The target was the crossover junction endodeoxyribonuclease RuvC from Thermodesulfobacteriota.

Target sequence: MRVLGIDPGSRVTGFGLVEKGDVPLAWGVIRLKEKDLAQRLFRIYSEILAIIKQFEPEVIAFEEVIPETYPRAALKLGQAQGAALLAAAHAKIPVFFYHPLEIKKAITGYGNASKEQLRYMVINILGLEEELPVDASDALSVALYHLQNHKWENVSSS

Starting minibinder sequence: SEEERERVIDEIIELHEAEREKRKRRGSPKADEIFERNKSALDKYTLPFLKHLLKFLRKKAARQ

Computed backbone of the complex, before any changes:
């Protein structure tokens, strides 16, 4: 089971590929420098599709966008996620959505854990030696969460 | 308790030591740096987080 986790963002999109047994296959960030939002979304689509083609994930996992307030930033996260969803649909890869607090609780044991605690756990679970950007850490955590819960379907969307 | 916290930390350090040795065998130039960073971070964490971390490290060690 190969799972692709996505941390969408219109300026920086994180990705992380994990195989069953907590084996990291690939991770990184896609930095989007284009001024035009439509071009940034197209690049997200294109880059994720290329990753799918190269690594052949069986599942793509996303963190749900939770709008506790409705700032423009949350809207742009949804647009970036939509571009990644189109890549998954094009490649006919099943998608799953997970709540951010559930991911953090499962990985660190606490919903109120810091980003550094999450990154510490991800690095040590996967045995990573390289610097891990935050967006890649968040993407890997989504993939890890899916692998831990691979027998459970997300009630909200999948 | 303080005694339980010390035992948990000691086991976490042993597991990190084993990972350091693996990194050295693979020729990683960062093996000692990674070990020291992982070790020094433990002082700021609570016992419940340390227990959760230990659970994952034990699971990882058992797969090898």
């Amino acid at each position: 089971m190969r799972v692709l986790g996505i941390d969408p963002g219109s300026r920086v999109t994180g990705f992380g590929l994990v195989e069953k047994g907590d084996v990291p296959l690939a991770w990184g960030v896609i930095r989007l420098k284009e001024k035009d939002l439509a071009q940034r979304l197209f690049r997200i689509y294109s880059e994720i599709l290329a990753i799918i083609k190269q690594f052949e994930p069986e599942v793509i996992a996303f963190e749900e966008v939770i709008p506790e307030t409705y700032p423009r930033a949350a809207l742009k996260l949804g647009q970036a996620q939509g571009a990644a969803l189109l890549a998954a649909a094009h490649a006919k890869i099943p998608v799953f959505f997970y709540h951010p607090l559930e991911i953090k609780k499962a990985i660190t044991g606490y919903g109120n854990a810091s980003k550094e605690q999450l990154r510490y756990m991800v690095i040590n679970i996967l045995g990573l030696e390289e610097e891990l950007p935050v967006d890649a850490s968040d993407a890997l955590s989504v993939a890890l969460y899916h692998l831990q819960n691979h027998k459970w379907e997300n009630v909200s969307s999948s | 308790s303080e005694e339980e916290r010390e035992r948990v930390i000691d086991e976490i350090i042993e597991l990190h030591e084993a990972e350091r040795e693996k990194r050295k065998r693979r020729g990683s130039p960062k093996a000692d740096e990674i070990f020291e960073r992982n070790k020094s971070a433990l002082d700021k964490y609570t016992l419940p987080f340390l227990k959760h971390l230990l659970k994952f490290l034990r699971k990882k060690a058992a797969r090898q």

All structures and all shifts in binding described here were computed, not measured.

The first change was His52Glu, in the binder's third helix. The histidine had hydrogen-bonded to the backbone of target Ala106 and Ile107 and lain against Ile107, Thr108 and Gly109. The predicted affinity conferred by His52Glu trailed that of the parent, here the starting design. The mutant could not be placed reliably on the target, perhaps because a carboxylate offers neither a ring for packing nor a donor for backbone carbonyls.

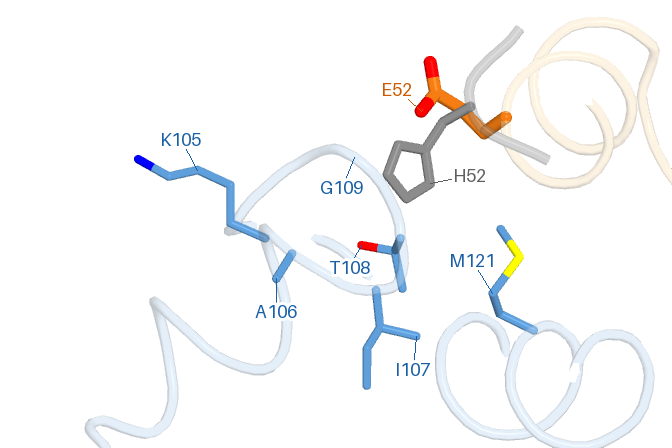
His52Glu beside target residues Lys105 to Gly109 and Met121, with the old side chain gray, the new one orange and the target's residues blue. Each close-up shows one of several predicted models, with close polar atoms joined by dashes; only those that persist from model to model count as bonds in the text.

Phe49Val replaced a ring in the same helix that touched target Thr108, Tyr110, Gln117 and Met121. Modelled binding to the target under Phe49Val was impaired, and Phe49 stayed. No convincing complex emerged; valine was probably too short to span those residues.

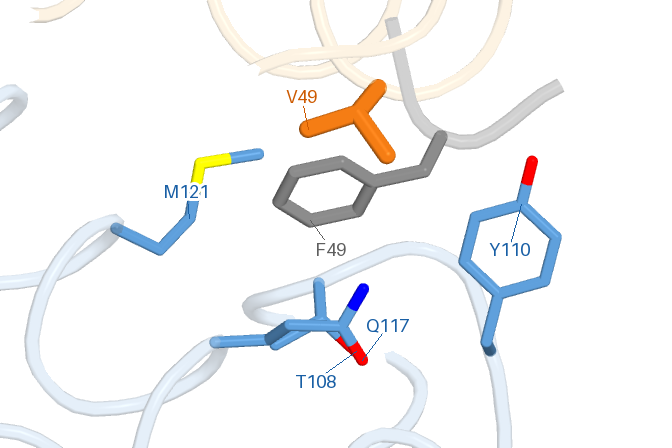
Phe49Val with target Thr108, Tyr110, Gln117 and Met121.

Phe56Tyr added a hydroxyl to a third-helix ring that rested on target Met121, Ile125 and Gln148. In this mutant, predicted target binding was roughly preserved. Tyrosine kept the Met121 and Ile125 contacts and hydrogen-bonded to Gln148, while binder Pro48 lost touch with target Tyr110. The new bond apparently brought no net benefit, and the parent was retained.

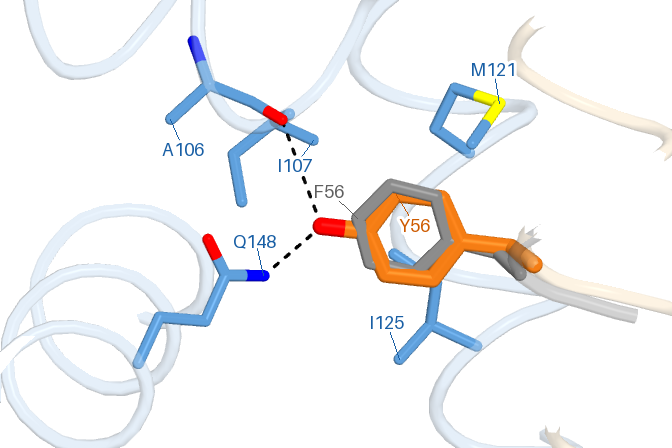
Phe56Tyr with target Ala106, Ile107, Met121, Ile125 and Gln148.

Leu53Met altered a third-helix residue seated against target Tyr120 and Met121. The computed affinity fell short of the parent's, so the change was dropped. The bound arrangement became uncertain, and the longer, more flexible methionine may have fitted poorly in the space available.

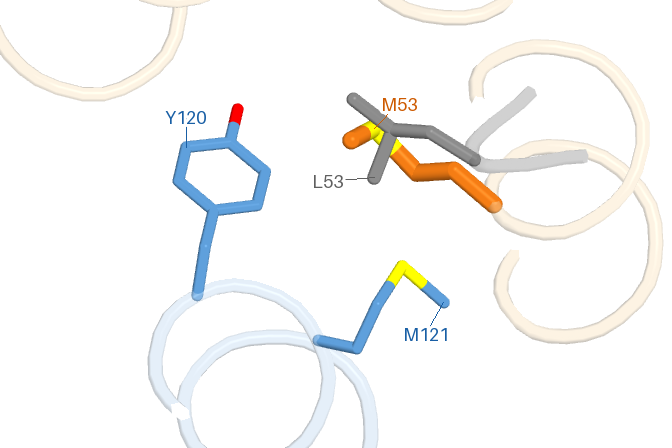
Leu53Met with target Tyr120 and Met121.

Leu57Gln, one helical turn along, replaced a leucine that only grazed target Asn124. Binding under Leu57Gln was predicted to be impaired, and the leucine remained. There was no dependable model of the complex. So slight a contact hardly explained the loss, though the leucine may have helped hold the binder's own helices together.

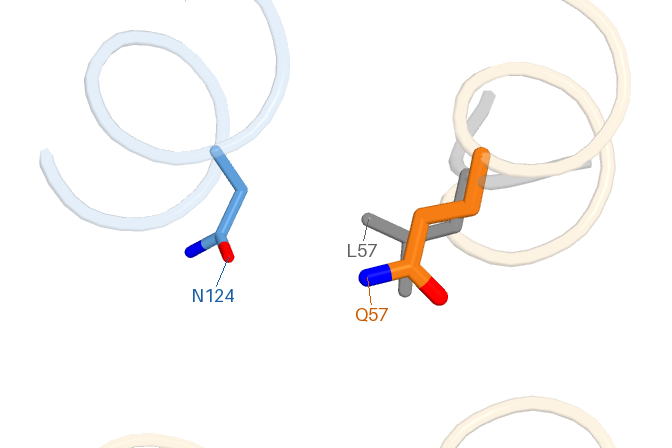
Leu57Gln with target Asn124.

Ala41Ile enlarged a second-helix residue that sat against target Tyr120. The mutant's predicted binding was diminished, and alanine was kept. No well-defined binding mode was found, which suggested that a bulky, branched side chain had too little room so close to the target's ring.

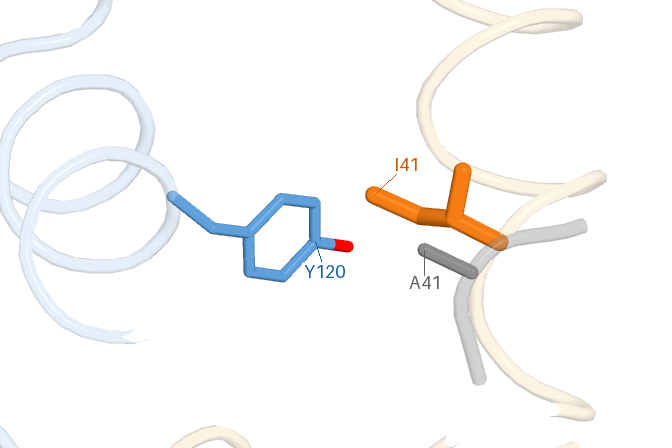
Ala41Ile with target Tyr120.

Arg63Lys, near the binder's C terminus, replaced an arginine salt-bridged to target Asp22. The expected affinity about equalled that of the parent, which stayed in place. Lysine made no lasting target contact, and binder Pro48 again parted from target Tyr110. Neither interaction appeared to contribute much.

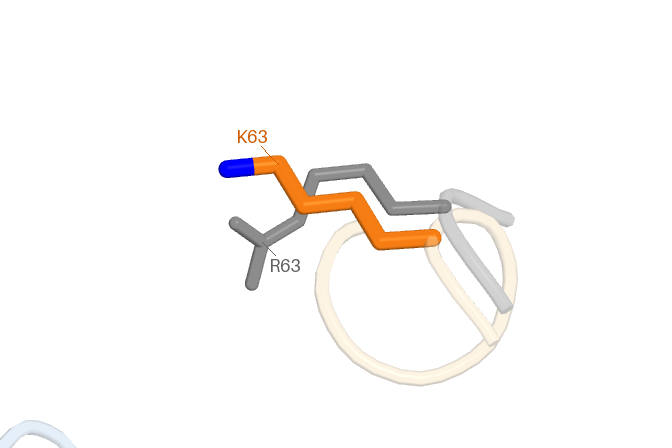
Arg63Lys, with the old binder laid onto the new pose and no target residue near enough to draw.

Ile34Ala trimmed a second-helix side chain that leaned on target Glu129. Predicted binding under Ile34Ala was improved, and this mutant became the parent. Alanine still touched Glu129, which gained packing and a salt bridge from binder Arg20 while losing its bonds to binder Arg26 and Ser28. Binder His16 traded its hydrogen bond to target Tyr120 for contact with Asn124. Removing hydrophobic bulk may have let the charged target loop settle more comfortably.

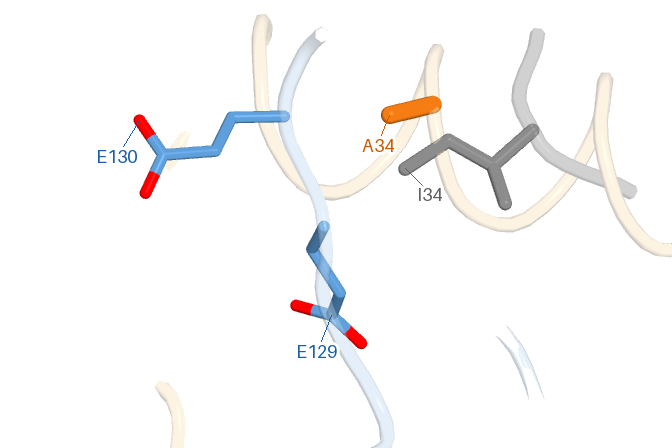
Ile34Ala with target Glu129 and Glu130.

Asn38Ile changed a second-helix residue that lay against target Tyr120, made a backbone hydrogen bond with it, and also hydrogen-bonded to target Asn124. In this mutant, computed binding was greatly diminished, so Asn38 stayed. The binder had no reliable position on the target. Isoleucine cannot reproduce the amide's hydrogen bonding, and its branching may also have crowded Tyr120.

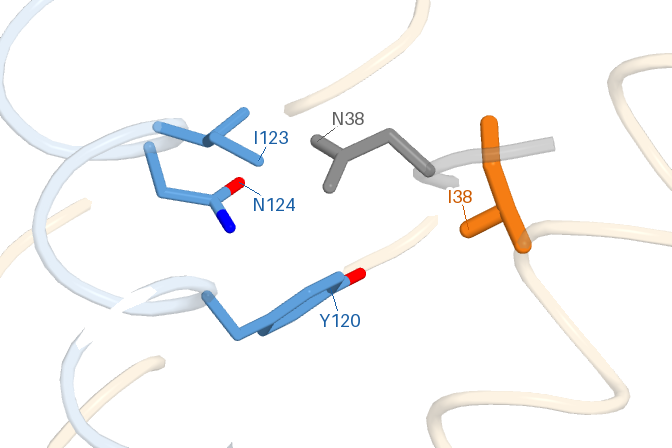
Asn38Ile with target Tyr120, Ile123 and Asn124.

Tyr45Glu, in the loop between the binder's second and third helices, removed a ring that contacted target Tyr120. The predicted affinity trailed the parent's, and the change was discarded. Glutamate still reached Tyr120, but binder Arg23 lost its hydrogen bond to the backbone of target Gly127, and binder Arg63 left target Gly21 and Asp22. A carboxylate was probably a poor substitute for an aromatic surface, particularly near target Glu116.

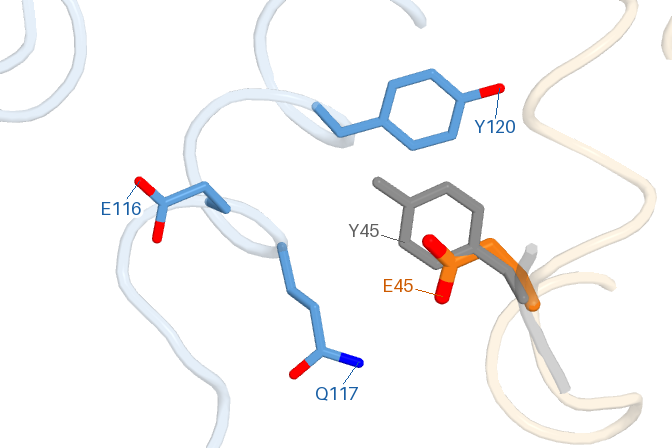
Tyr45Glu with target Glu116, Gln117 and Tyr120.

His52Tyr replaced the histidine that, in this parent, hydrogen-bonded to the backbone of target Ala106 and Gly109 and touched Thr108 and Gly109. Modelled binding under His52Tyr was greatly improved, and the change was carried forward with Ile34Ala. Tyrosine bonded to the backbone of target Ala106 and Ile107 and covered Ile107, Thr108, Gly109 and Met121. The binder shifted: its His16 left target Asn124 and regained the bond to Tyr120, while its Arg23 and Ser28 gained contacts with target Glu129 as Arg20 let go. The larger ring likely helped by reaching Met121 while still donating a hydrogen bond, although the shift may also have contributed.

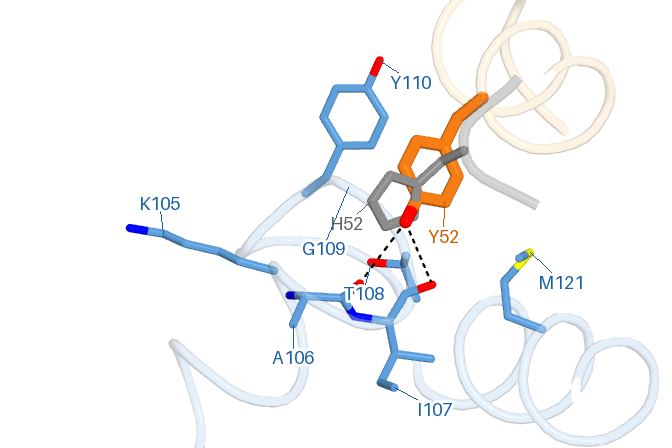
His52Tyr with target residues Lys105 to Tyr110 and Met121.

His16Leu removed the first-helix imidazole that hydrogen-bonded to target Tyr120. The mutant's predicted binding was sharply diminished, and histidine was retained. Leucine only brushed target Tyr120 and Asn124, and binder Asn38 lost its bond to Asn124. The histidine therefore seemed to support a small polar network that a hydrocarbon side chain could not maintain.

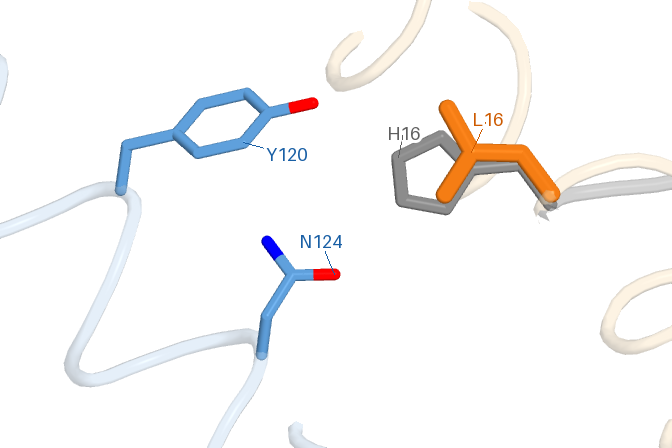
His16Leu with target Tyr120 and Asn124.

Thr46Asp changed a residue in the loop before the binder's third helix that had no persistent contact with the target. The predicted affinity conferred by Thr46Asp exceeded that of the parent, and the mutant took its place. Aspartate formed a hydrogen bond to target Tyr110. That bond may account for the gain, though a negative charge near the start of a helix can also stabilize the helix itself.

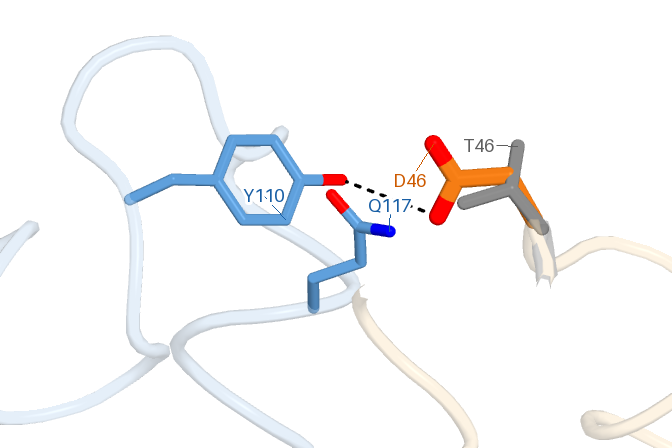
Thr46Asp with target Tyr110 and Gln117.

Glu14Arg reversed a charge in the first helix, at a position that did not steadily engage the target. Computed binding under Glu14Arg was severely impaired, so glutamate stayed. Arginine did not engage the target either, leaving the result unexplained by contacts. Disturbed charge interactions within the binder were one possibility.

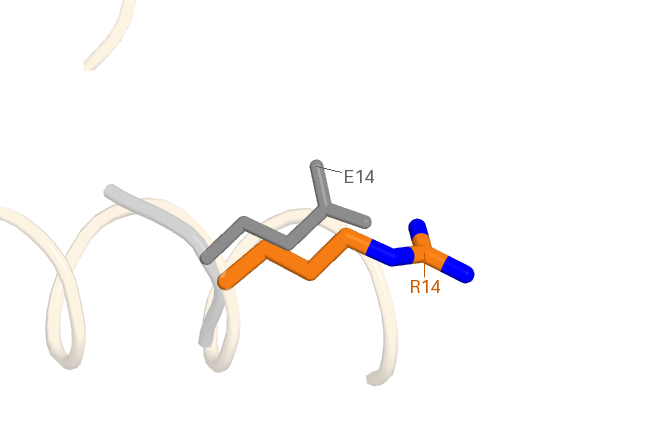
Glu14Arg, with no target residue close enough to show.

Tyr45Leu put an aliphatic side chain in place of the binder's loop tyrosine, which now rested on target Gln117 and Tyr120. In this mutant, expected binding was greatly diminished, and the change was rejected. No trustworthy bound structure resulted. Since both glutamate and leucine had fallen short, the position seemed to need tyrosine's broad ring, and perhaps its hydroxyl, beyond simple hydrophobicity.

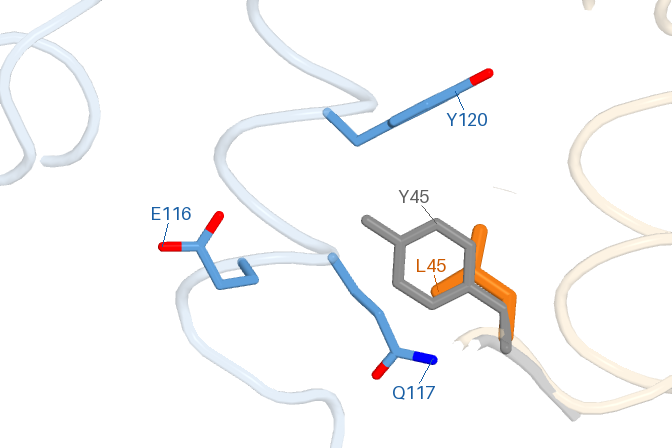
Tyr45Leu laid onto the parent's pose, with target Glu116, Gln117 and Tyr120.

Leu53Val shortened the third-helix residue lying against target Tyr120 and Met121. The modelled affinity surpassed the parent's, and valine was carried forward. It kept the contact with Tyr120 but not Met121, and binder Asn38 lost its backbone hydrogen bond with Tyr120. Those losses did not explain a gain. Together with the methionine result, obtained in an earlier parent, the outcome suggested that a compact side chain let the neighbouring rings seat better.

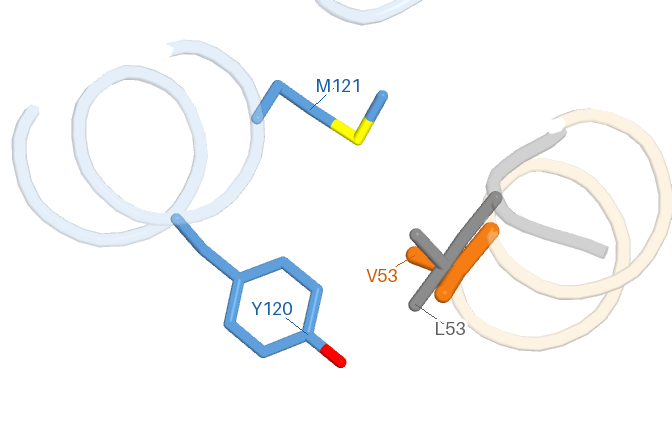
Leu53Val with target Tyr120 and Met121.

Arg58Lys exchanged one basic residue for another at a third-helix site without a stable target partner. Predicted binding under Arg58Lys was essentially preserved, and the parent was kept. Lysine found no partner either, as might be expected of a conservative change outside the interface.

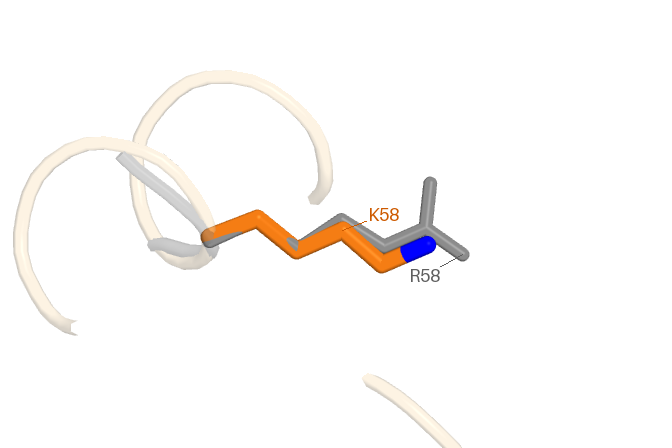
Arg58Lys, with no target residue within drawing range.

The best design overall was Ile34Ala/Thr46Asp/His52Tyr/Leu53Val. Its predicted binding was far better than that of the starting design, and its interface was modelled with confidence.

Final sequence: SEEERERVIDEIIELHEAEREKRKRRGSPKADEAFERNKSALDKYDLPFLKYVLKFLRKKAARQ

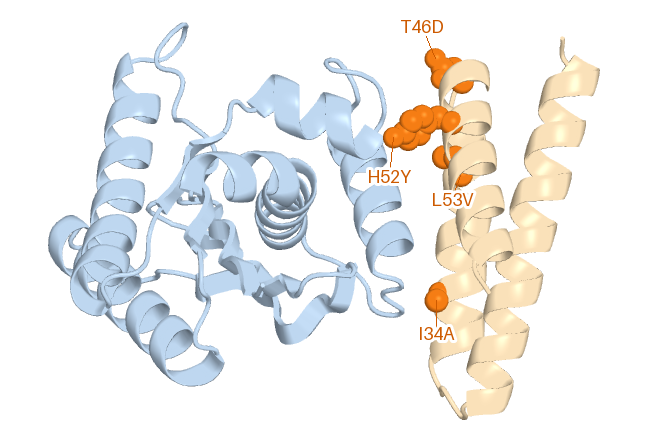
The whole final complex, with the target pale blue, the binder pale orange and the side chains that differ from the start as orange spheres.

Taken together, the predictions favored a binder that surrounded target Tyr120 and Met121 with aromatic rings and compact side chains. Binder Tyr45 covered target Gln117 and Tyr120, Phe49 spanned target Thr108, Tyr110, Gln117 and Met121, and Phe56 met target Met121, Asn124 and Ile125, with tyrosine tolerated in its place. The largest gain came from tyrosine at binder position 52, which combined packing with hydrogen bonding to the target backbone. Beside these rings, the binder did best with alanine at 41 and valine at 53.

The predictions also favored polar partners for target Tyr120 and Asn124, supplied by binder His16 and Asn38. At the target's acidic loop, Glu129 to Glu131, they preferred a small residue at binder position 34, accompanied in the final model by binder Arg23, Ser28, Lys30 and Arg37. Aspartate was preferred at binder position 46, although its bond to target Tyr110 was not among the final contacts.

The binder changes that the predictions disfavored were removing the rings at 45, 49 or 52, adding bulk at 41 or length at 53, and making 16 or 38 hydrophobic. They also argued against a positive charge at 14 or a polar residue at 57, even though those positions made little or no contact with the target.